The target is TFB5, a small subunit of the general transcription and DNA repair factor IIH, from a Sordariomycetes fungus. The sequence used may cover just one domain.

Target sequence: MPRAIRGVLIECDPSIKSIIVNIDSKNHDYIIEDLDEERVVVKENMVALLKQKLEDRLKENLPPAQNQAPSEDEKDKNPTASQTQASPSPSP

The binder is a nanobody, and both chains are numbered sequentially, not by an antibody scheme.

Starting nanobody: QVQLQESGGGLVQPGGSLRLSCAASGDTSNINEMGWYRQSPGKQRELVATIWNKFITIHVYSVKGRFTISRENAKNAWYLQMNSLKPEDTGVYYCHAADRDGRESWGQGTQVTVSS

Predicted complex (target, then binder):
Amino acid sequence: MPRAIRGVLIECDPSIKSIIVNIDSKNHDYIIEDLDEERVVVKENMVALLKQKLEDRLKENLPPAQNQAPSEDEKDKNPTASQTQASPSPSP
Amino acid sequence: QVQLQESGGGLVQPGGSLRLSCAASGDTSNINEMGWYRQSPGKQRELVATIWNKFITIHVYSVKGRFTISRENAKNAWYLQMNSLKPEDTGVYYCHAADRDGRESWGQGTQVTVSS
């Protein structure tokens, strides 16, 4: 039976959620659906890597990325990116 | 060293509920990840739910709205409330903990069987 991509719901503070979104912005490999400032659905098989990247970010930077002005993402996410995103081929 | 002991498994009909409990003993002060995994017959062990760094809760999507992870204020016990159980939920459920050094501890596993 072929494997479908499973999602997990992550709930966390907005500052942590912002870091997750930033990690995902490079290749869009993690997030299936961005629900709100505190909740995001990510691919189950990417959770371990996401944890690792979060720990790296927290070690290098101050925990809060609250001073992140909208400067580096001039054309970041379309306001209505409700299209089929992140439906990549199933892989381990 | 941390020792984990699960309880609460059993045989239940589809649509039923179970509550799994995990009791941790030993040197529990360094635990920063606590969760539940399961292994169904013929499948690999998979994540069900976890609390990471106290503030981050992760649930596999297939159990969203049906399973809830919670913990006691004393941090020596945590629970998995399982509602609306399906035959697909059948498997051995393992309590899992990890500390800041990456050391992992696993419970012995408790069988959950959902069958009519």
């Amino acid at each position: 039976m072929p494997r479908a991509i499973r999602g997990v719901l992550i709930e966390c503070d907005p500052s942590i959620k912002s870091i997750i979104v930033n990690i995902d912005s490079k290749n869009h490999d993690y997030i299936i659906e961005d629900l709100d400032e505190e909740r995001v659905v990510v691919k189950e098989n990417m959770v371990a890597l996401l944890k690792q990247k979060l720990e790296d970010r927290l070690k290098e930077n101050l925990p809060p990325a609250q001073n992140q002005a909208p400067s580096e993402d001039e054309k970041d996410k379309n306001p209505t990116a409700s299209q089929t995103q992140a439906s990549p081929s199933p892989s381990p | 060293q941390v020792q984990l002991q699960e309880s609460g498994g059993g045989l239940v009909q589809p649509g039923g509920s179970l509550r799994l409990s995990c009791a941790a003993s030993g040197d529990t002060s360094n635990i920063n990840e606590m969760g539940w995994y399961r292994q169904s017959p013929g499948k690999q062990r998979e994540l069900v739910a976890t609390i990471w760094n106290k503030f981050i809760t992760i649930h596999v999507y297939s159990v969203k709205g049906r399973f809830t992870i919670s913990r006691e204020n004393a941090k020596n016990a945590w629970y998995l409330q399982m509602n609306s159980l399906k035959p697909e939920d059948t498997g051995v459920y393992y309590c899992h903990a990890a500390d800041r050094d990456g050391r992992e501890s696993w419970g012995q596993g408790t069988q959950v069987t959902v069958s009519s």

The site combines a strand, Gly7 to Glu11, with nearby Cys12 and helical residues including Ile16, Lys51, Leu54 and Glu55. Initially, binder residues 57, 59 and 61 pair with the strand through backbone hydrogen bonds, while binder Ile58 rests on its Val8 and Ile10. Binder Trp52 lies against the helices, and binder Glu33 forms a salt bridge with target Lys51. All structures, and every gain or loss in binding, are computed rather than measured.

## Design 1

Ile31Leu/Asp101Gly is predicted to be advantageous and becomes the current lead. Neither position, in CDR1 and CDR3 respectively, touches the target steadily before or after. Binder Arg100, however, gains a salt bridge with target Glu55. Removing the neighbouring aspartate may free the arginine, though neither mutation is tested alone.

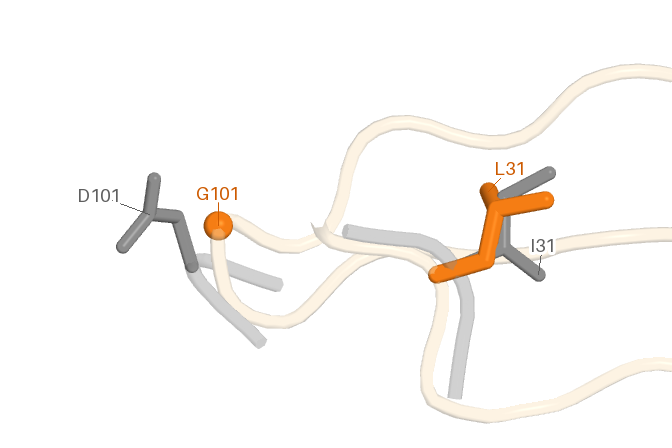
Ile31Leu/Asp101Gly, with no target residue near enough to draw; close-ups show old side chains gray, new ones orange and target residues blue. Only one of the repeated predictions is pictured each time, with dashes for its possible hydrogen bonds; the description keeps to bonds found in a majority of the models.

## Design 2

Trp52Gln/Thr57His scores far below the current lead. In CDR2, Trp52 had covered target Lys51, Leu54 and Glu55, and Thr57 had bonded to the Glu11 backbone. The variant cannot be placed reliably. Trading a broad ring for a polar amide is a plausible cause, but the histidine may contribute.

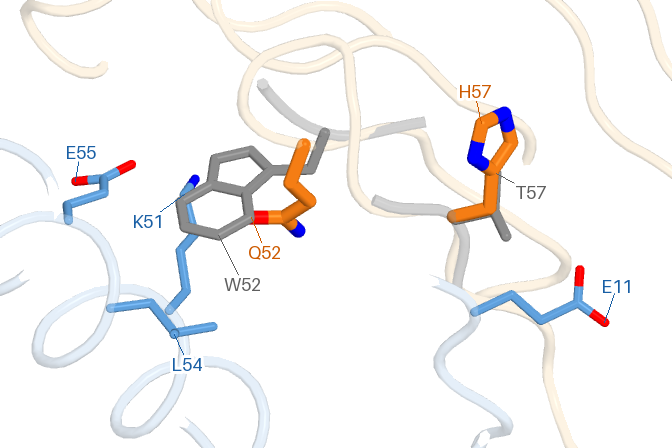
Trp52Gln/Thr57His beside target Glu11, Lys51, Leu54 and Glu55.

## Design 3

Trp52Met makes the nanobody much less likely to bind, by the model, and again no dependable complex emerges. This isolates position 52: hydrophobic character alone seems insufficient. A flat indole can span target Leu54 and the aliphatic stems of Lys51 and Glu55, which a thin, flexible methionine probably cannot.

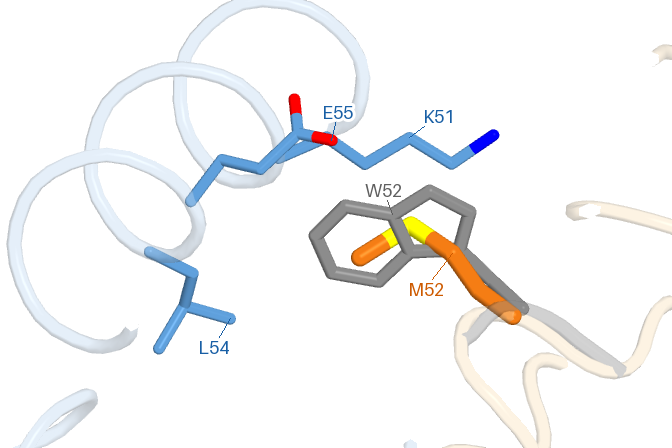
Trp52Met overlaid on the earlier pose, with target Lys51, Leu54 and Glu55.

## Design 4

Phe55Tyr is predicted to be tolerated, with no clear gain, and is not kept. This CDR2 ring only grazes target Glu11, Cys12 and Ile16, and tyrosine still brushes the first two. A peripheral position presumably has room for the hydroxyl.

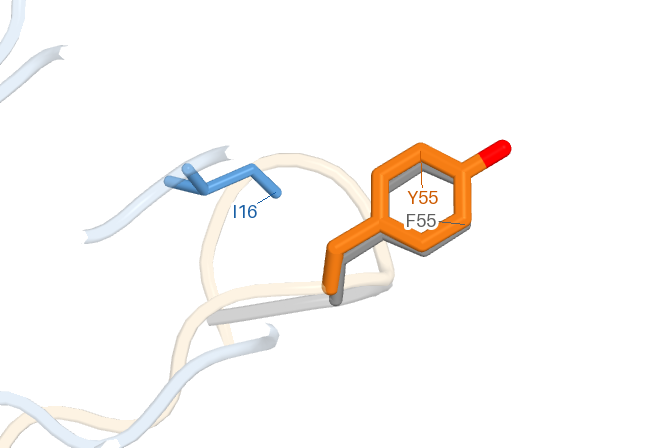
Phe55Tyr near target Ile16.

## Design 5

Leu31Ile/Asn32Ser/Asn53Gly/Gly101Asp is expected to be a much weaker binder. It undoes Design 1, and binder Arg100 loses its salt bridge with target Glu55. The asparagines, in CDR1 and CDR2, also give up faint contacts with target Glu55 and Leu58 respectively. Glycine may loosen CDR2 as well, but these effects cannot be separated.

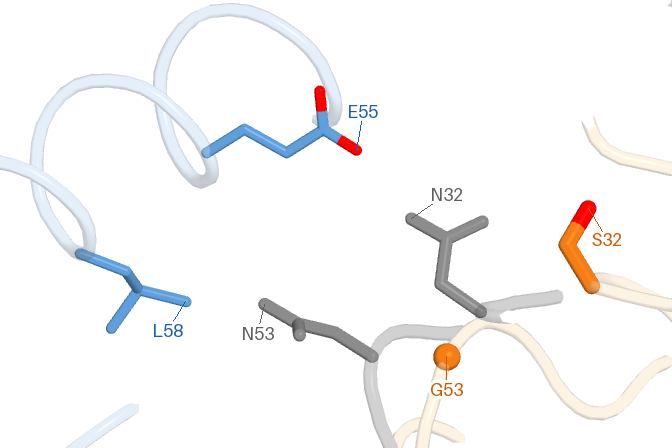
The Asn32Ser and Asn53Gly mutations, with target Glu55 and Leu58.

## Design 6

With Thr57Ile/Ile58Arg, predicted affinity is far lower. The nanobody shifts along the target strand: binder Ile56 takes over the backbone bond to Glu11, Arg58 pairs with Leu9, and Ile57 meets Val8. Binder His59 and Tyr61 lose their backbone bonds, although Phe55 gains packing. A charged arginine likely suits the hydrophobic Val8 and Ile10 patch poorly, which could explain the slip.

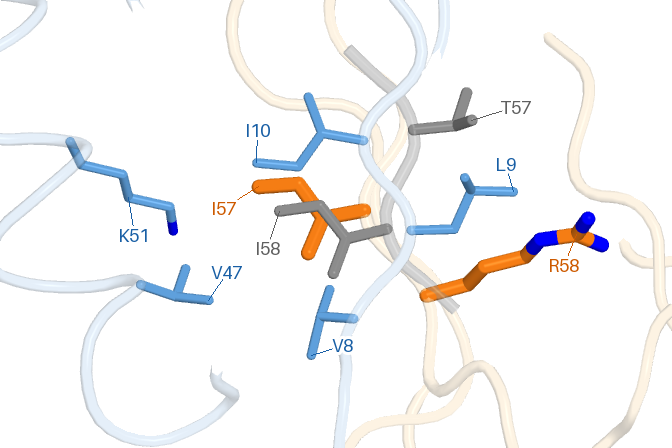
Thr57Ile/Ile58Arg, with the old binder overlaid on the new pose, near target Val8, Leu9, Ile10, Val47 and Lys51.

## Design 7

Trp52Lys/His59Ala is predicted to be severely damaging, and its placement is uncertain. Lysine removes the ring and could bring positive charge near target Lys51. His59 had bonded to target Leu9 through its backbone, which alanine could also do, so position 52 is the likelier cause.

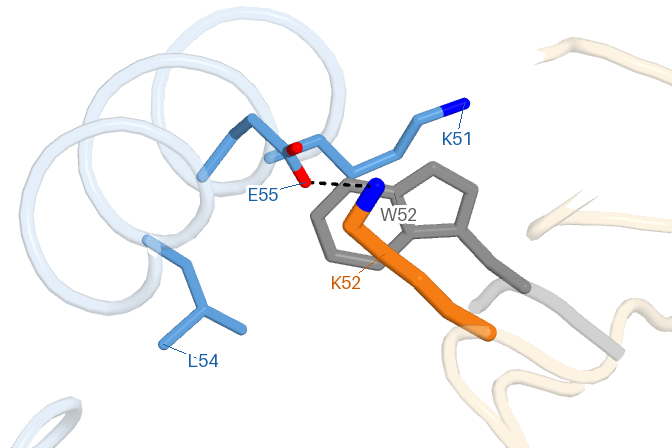
The Trp52Lys mutation beside target Lys51, Leu54 and Glu55.

## Design 8

Ile56His/His59Leu scores below the current lead. Binder Ile56 had nestled against target Ile16, whereas histidine only skims Glu11, Cys12 and Asp13. Leu59 gives up the backbone bond to Leu9 and takes over Val8 and Ile10 from binder Ile58. In this shifted pose, Thr57 loses its bond to target Glu11, and extra helix contacts from Trp52 and Phe55 apparently fail to compensate.

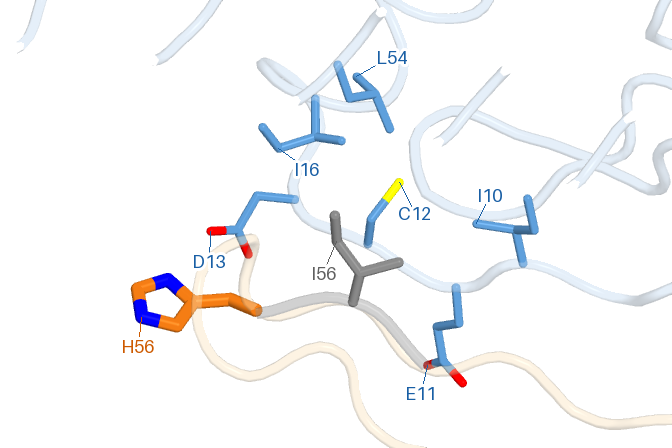
The Ile56His mutation among target Ile10, Glu11, Cys12, Asp13, Ile16 and Leu54.

## Design 9

Ile58Leu raises predicted affinity and is carried forward into the current lead. Leucine covers the same target Val8 and Ile10, and binder framework Leu47 now reaches Val8 too. Moving the side-chain branch outward may let this hydrophobic cluster fit more snugly. The gain comes despite binder Glu46 approaching the like-charged target Glu44.

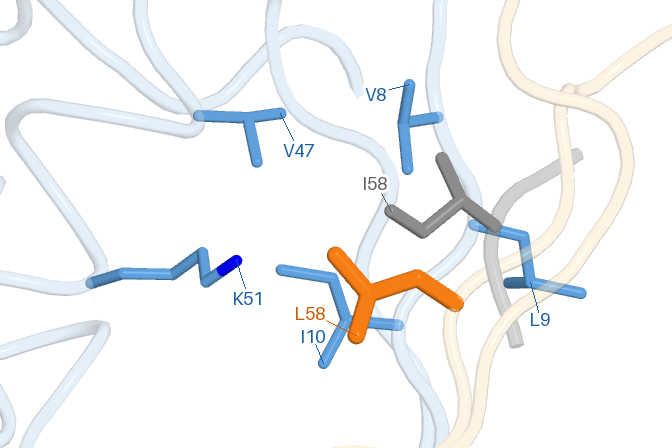
Ile58Leu with target Val8, Leu9, Ile10, Val47 and Lys51.

## Design 10

Glu33Ile/Trp52Phe/Phe55Lys/Leu58Val scores far lower and yields no trustworthy arrangement. It removes the acid that paired with target Lys51, shrinks the side chains over the helix and over Val8 and Ile10, and puts a charge at the rim. With so much altered, phenylalanine at 52 cannot be judged separately.

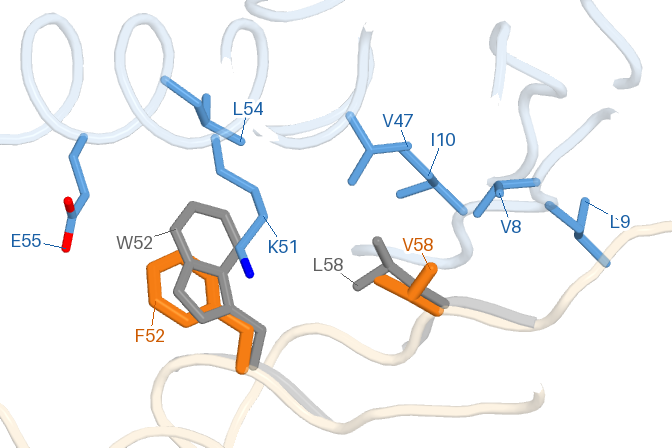
The Trp52Phe and Leu58Val mutations overlaid on the earlier pose, with target Val8, Ile10, Lys51, Leu54 and Glu55.

## Design 11

Asn32Thr/Asn53Gln/Thr57Ile/Arg100Ser is expected to be a stronger binder and becomes the current lead. Asn53 had only brushed target Glu55, while the longer glutamine hydrogen-bonds to it. Ile57 keeps the backbone bond to target Glu11, and its branched side chain suits a strand. Thr32 loses a faint Glu55 contact, and Arg100 already had no steady partner. The new hydrogen bond is an appealing explanation, but it is not isolated. Ile57's presence here also points to Arg58 as the problem in Design 6.

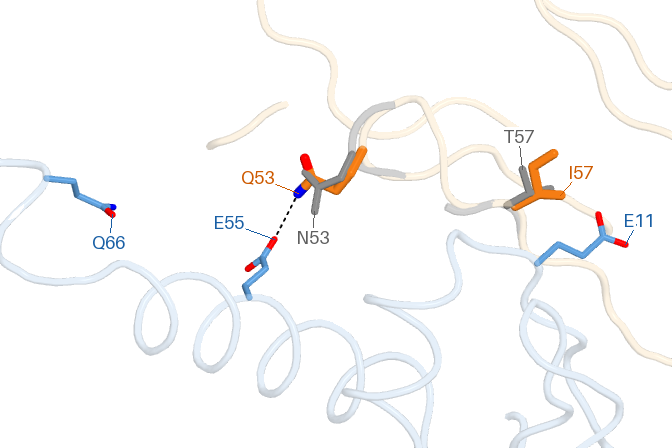
The Thr57Ile and Asn53Gln mutations, with target Glu11, Glu55 and Gln66.

## Design 12

Trp52Leu/Phe55Leu/Ile56Gly/Leu58Val is far less likely to bind, by the model, which finds no convincing way to seat it. Every mutation trims a hydrophobic CDR2 side chain, including those against target Leu54, Cys12, Ile16, Val8 and Ile10. The combined loss of buried surface is probably too great.

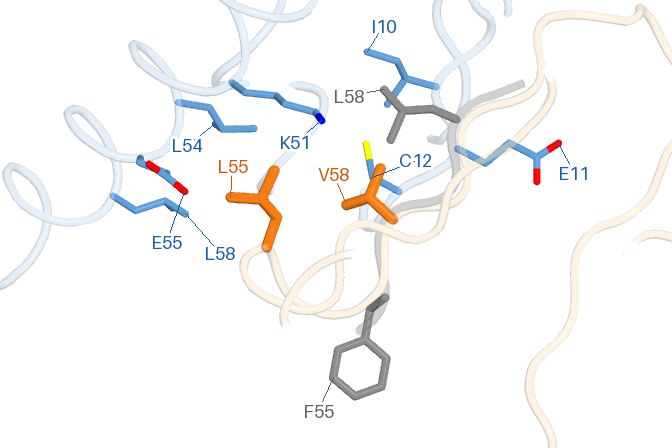
The Leu58Val and Phe55Leu mutations overlaid on the earlier pose, with target Ile10, Glu11, Cys12, Lys51 and Leu54.

## Design 13

Ile56Arg sharply lowers predicted affinity. Isoleucine had fitted against target Cys12 and Ile16, but arginine merely grazes Glu11 and forms no salt bridge. Together with the histidine in Design 8, this suggests that the spot favors a nonpolar side chain despite the acids nearby.

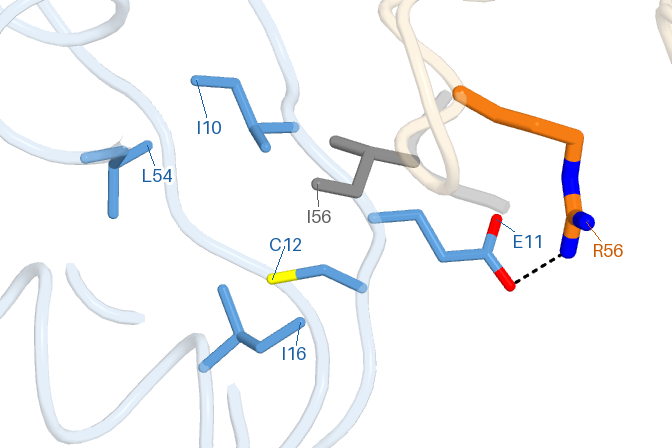
Ile56Arg among target Ile10, Glu11, Cys12, Ile16 and Leu54.

## Design 14

Phe55Leu is predicted to be damaging. Both residues make only glancing contact with target Glu11 and Cys12, so the contacts do not explain the drop. Since tyrosine was tolerated, an aromatic ring may help support the CDR2 loop.

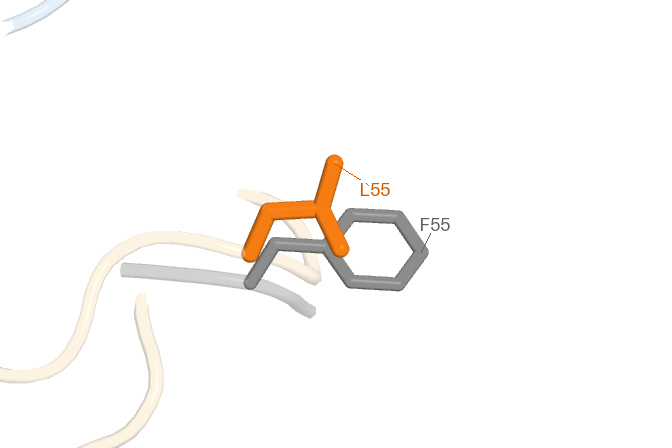
Phe55Leu, with no target residue near enough to draw.

## Design 15

Ser29Phe/Trp52Ala/Leu58Ile/Ser100Arg scores far below the current lead. Alanine retains just a trace of the contact with target Lys51, the pose moves, and binder Gln53 loses its bond to Glu55. Binder Ile58 extends its contacts to Lys51 and Phe55 meets Ile16, while positions 29 and 100 stay uninvolved. The missing indole is the likeliest main cause.

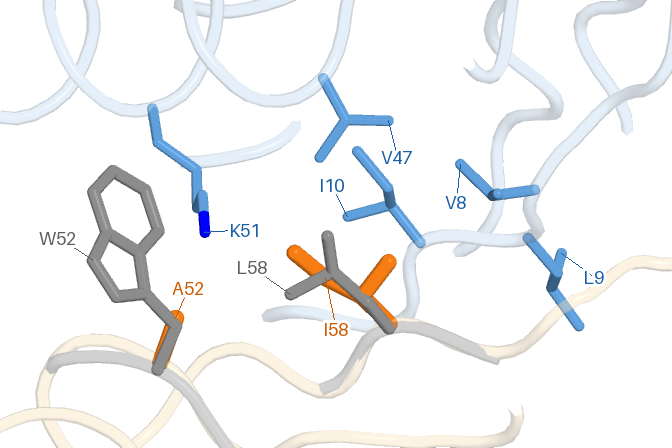
The Leu58Ile and Trp52Ala mutations, with the old binder overlaid on the new pose, near target Val8, Ile10, Val47 and Lys51.

## Design 16

Lys54Tyr leaves predicted affinity about unchanged and is not adopted. The CDR2 lysine had no steady partner, whereas tyrosine lies against target Ile16 and Leu58. Meanwhile, binder Trp52 trades target Glu55 for Val47, and Gln53 loses its hydrogen bond. The gains and losses appear to cancel.

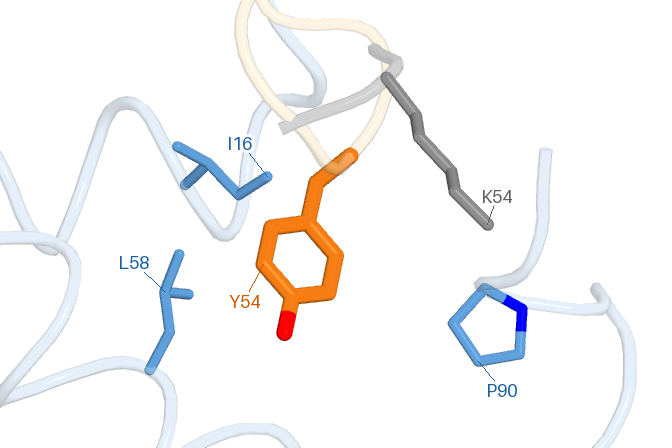
Lys54Tyr, with the old binder overlaid on the new pose, near target Ile16, Leu58 and Pro90.

## Design 17

Met34Thr/Trp52Leu/Lys54Tyr/Ser100Arg is predicted to be tolerated, and the current lead stays. Leu52 keeps only target Lys51, and the Gln53 hydrogen bond disappears. Tyr54 again reaches target Ile16 and Leu58, Arg100 brushes Glu55, and position 34 remains out of contact. The tyrosine may replace some of the surface that tryptophan buried.

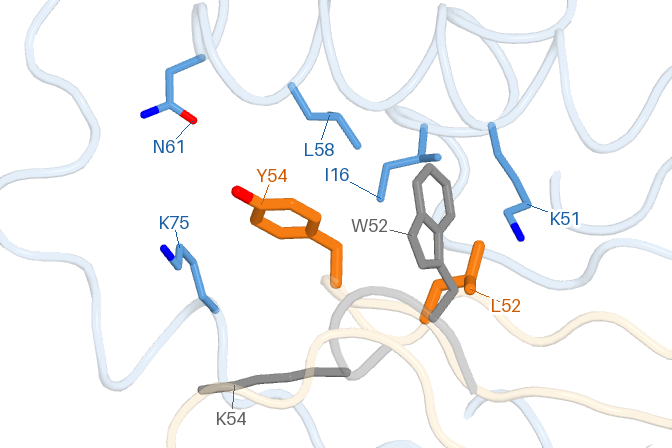
The Trp52Leu and Lys54Tyr mutations, with the old binder overlaid on the new pose, near target Ile16, Lys51 and Leu58.

## Design 18

Trp52Leu alone is expected to be a weaker binder. Leucine holds target Lys51 but leaves Leu54 and Glu55, and binder Gln53 again loses its bond. The other mutations in Design 17 therefore seem to compensate, plausibly through Tyr54. The drop is milder than with methionine, although that was tested in an earlier lead.

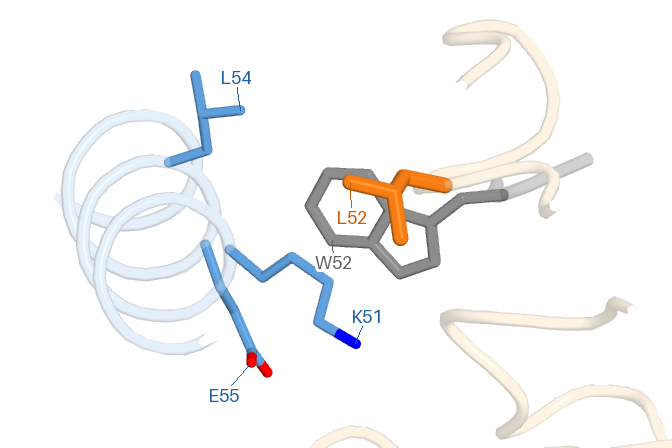
Trp52Leu beside target Lys51, Leu54 and Glu55.

## The resulting nanobody

Design 11 is the best overall, carrying Ile31Leu/Asn32Thr/Asn53Gln/Thr57Ile/Ile58Leu/Arg100Ser/Asp101Gly. It scores far above the start, and its modelled interface is moderately confident.

Final nanobody: QVQLQESGGGLVQPGGSLRLSCAASGDTSNLTEMGWYRQSPGKQRELVATIWQKFIILHVYSVKGRFTISRENAKNAWYLQMNSLKPEDTGVYYCHAADSGGRESWGQGTQVTVSS

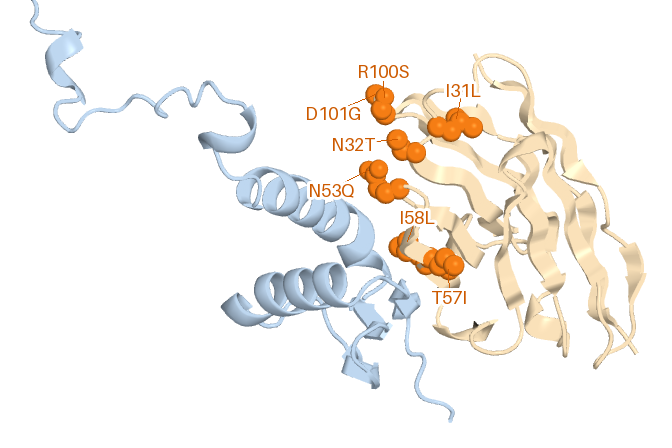
The whole final complex, with the target pale blue, the binder pale orange and side chains that differ from the start as orange spheres.

## What the target favors

The predictions favor a binder that pairs with the target strand, with residues 57, 59 and 61 bonding to the backbone of Glu11, Leu9 and Gly7. Around this pairing they favor hydrophobic side chains: leucine at 58 over target Val8 and Ile10, supported by binder Leu47, and isoleucine at 56 against target Cys12 and Ile16. Binder position 55 does best with an aromatic ring.

On the helical side, the model prefers tryptophan at 52 across target Lys51, Leu54 and Glu55. Binder Glu33 and Gln53 supply polar partners for Lys51 and Glu55, though neither is tested alone. Tyrosine at 54 offers extra hydrophobic contact without a net predicted gain.

The predictions argue against arginine at 56 and probably at 58, against shrinking several CDR2 side chains together, against replacing Trp52 without compensating changes, and against mutations that pull the paired strands out of register.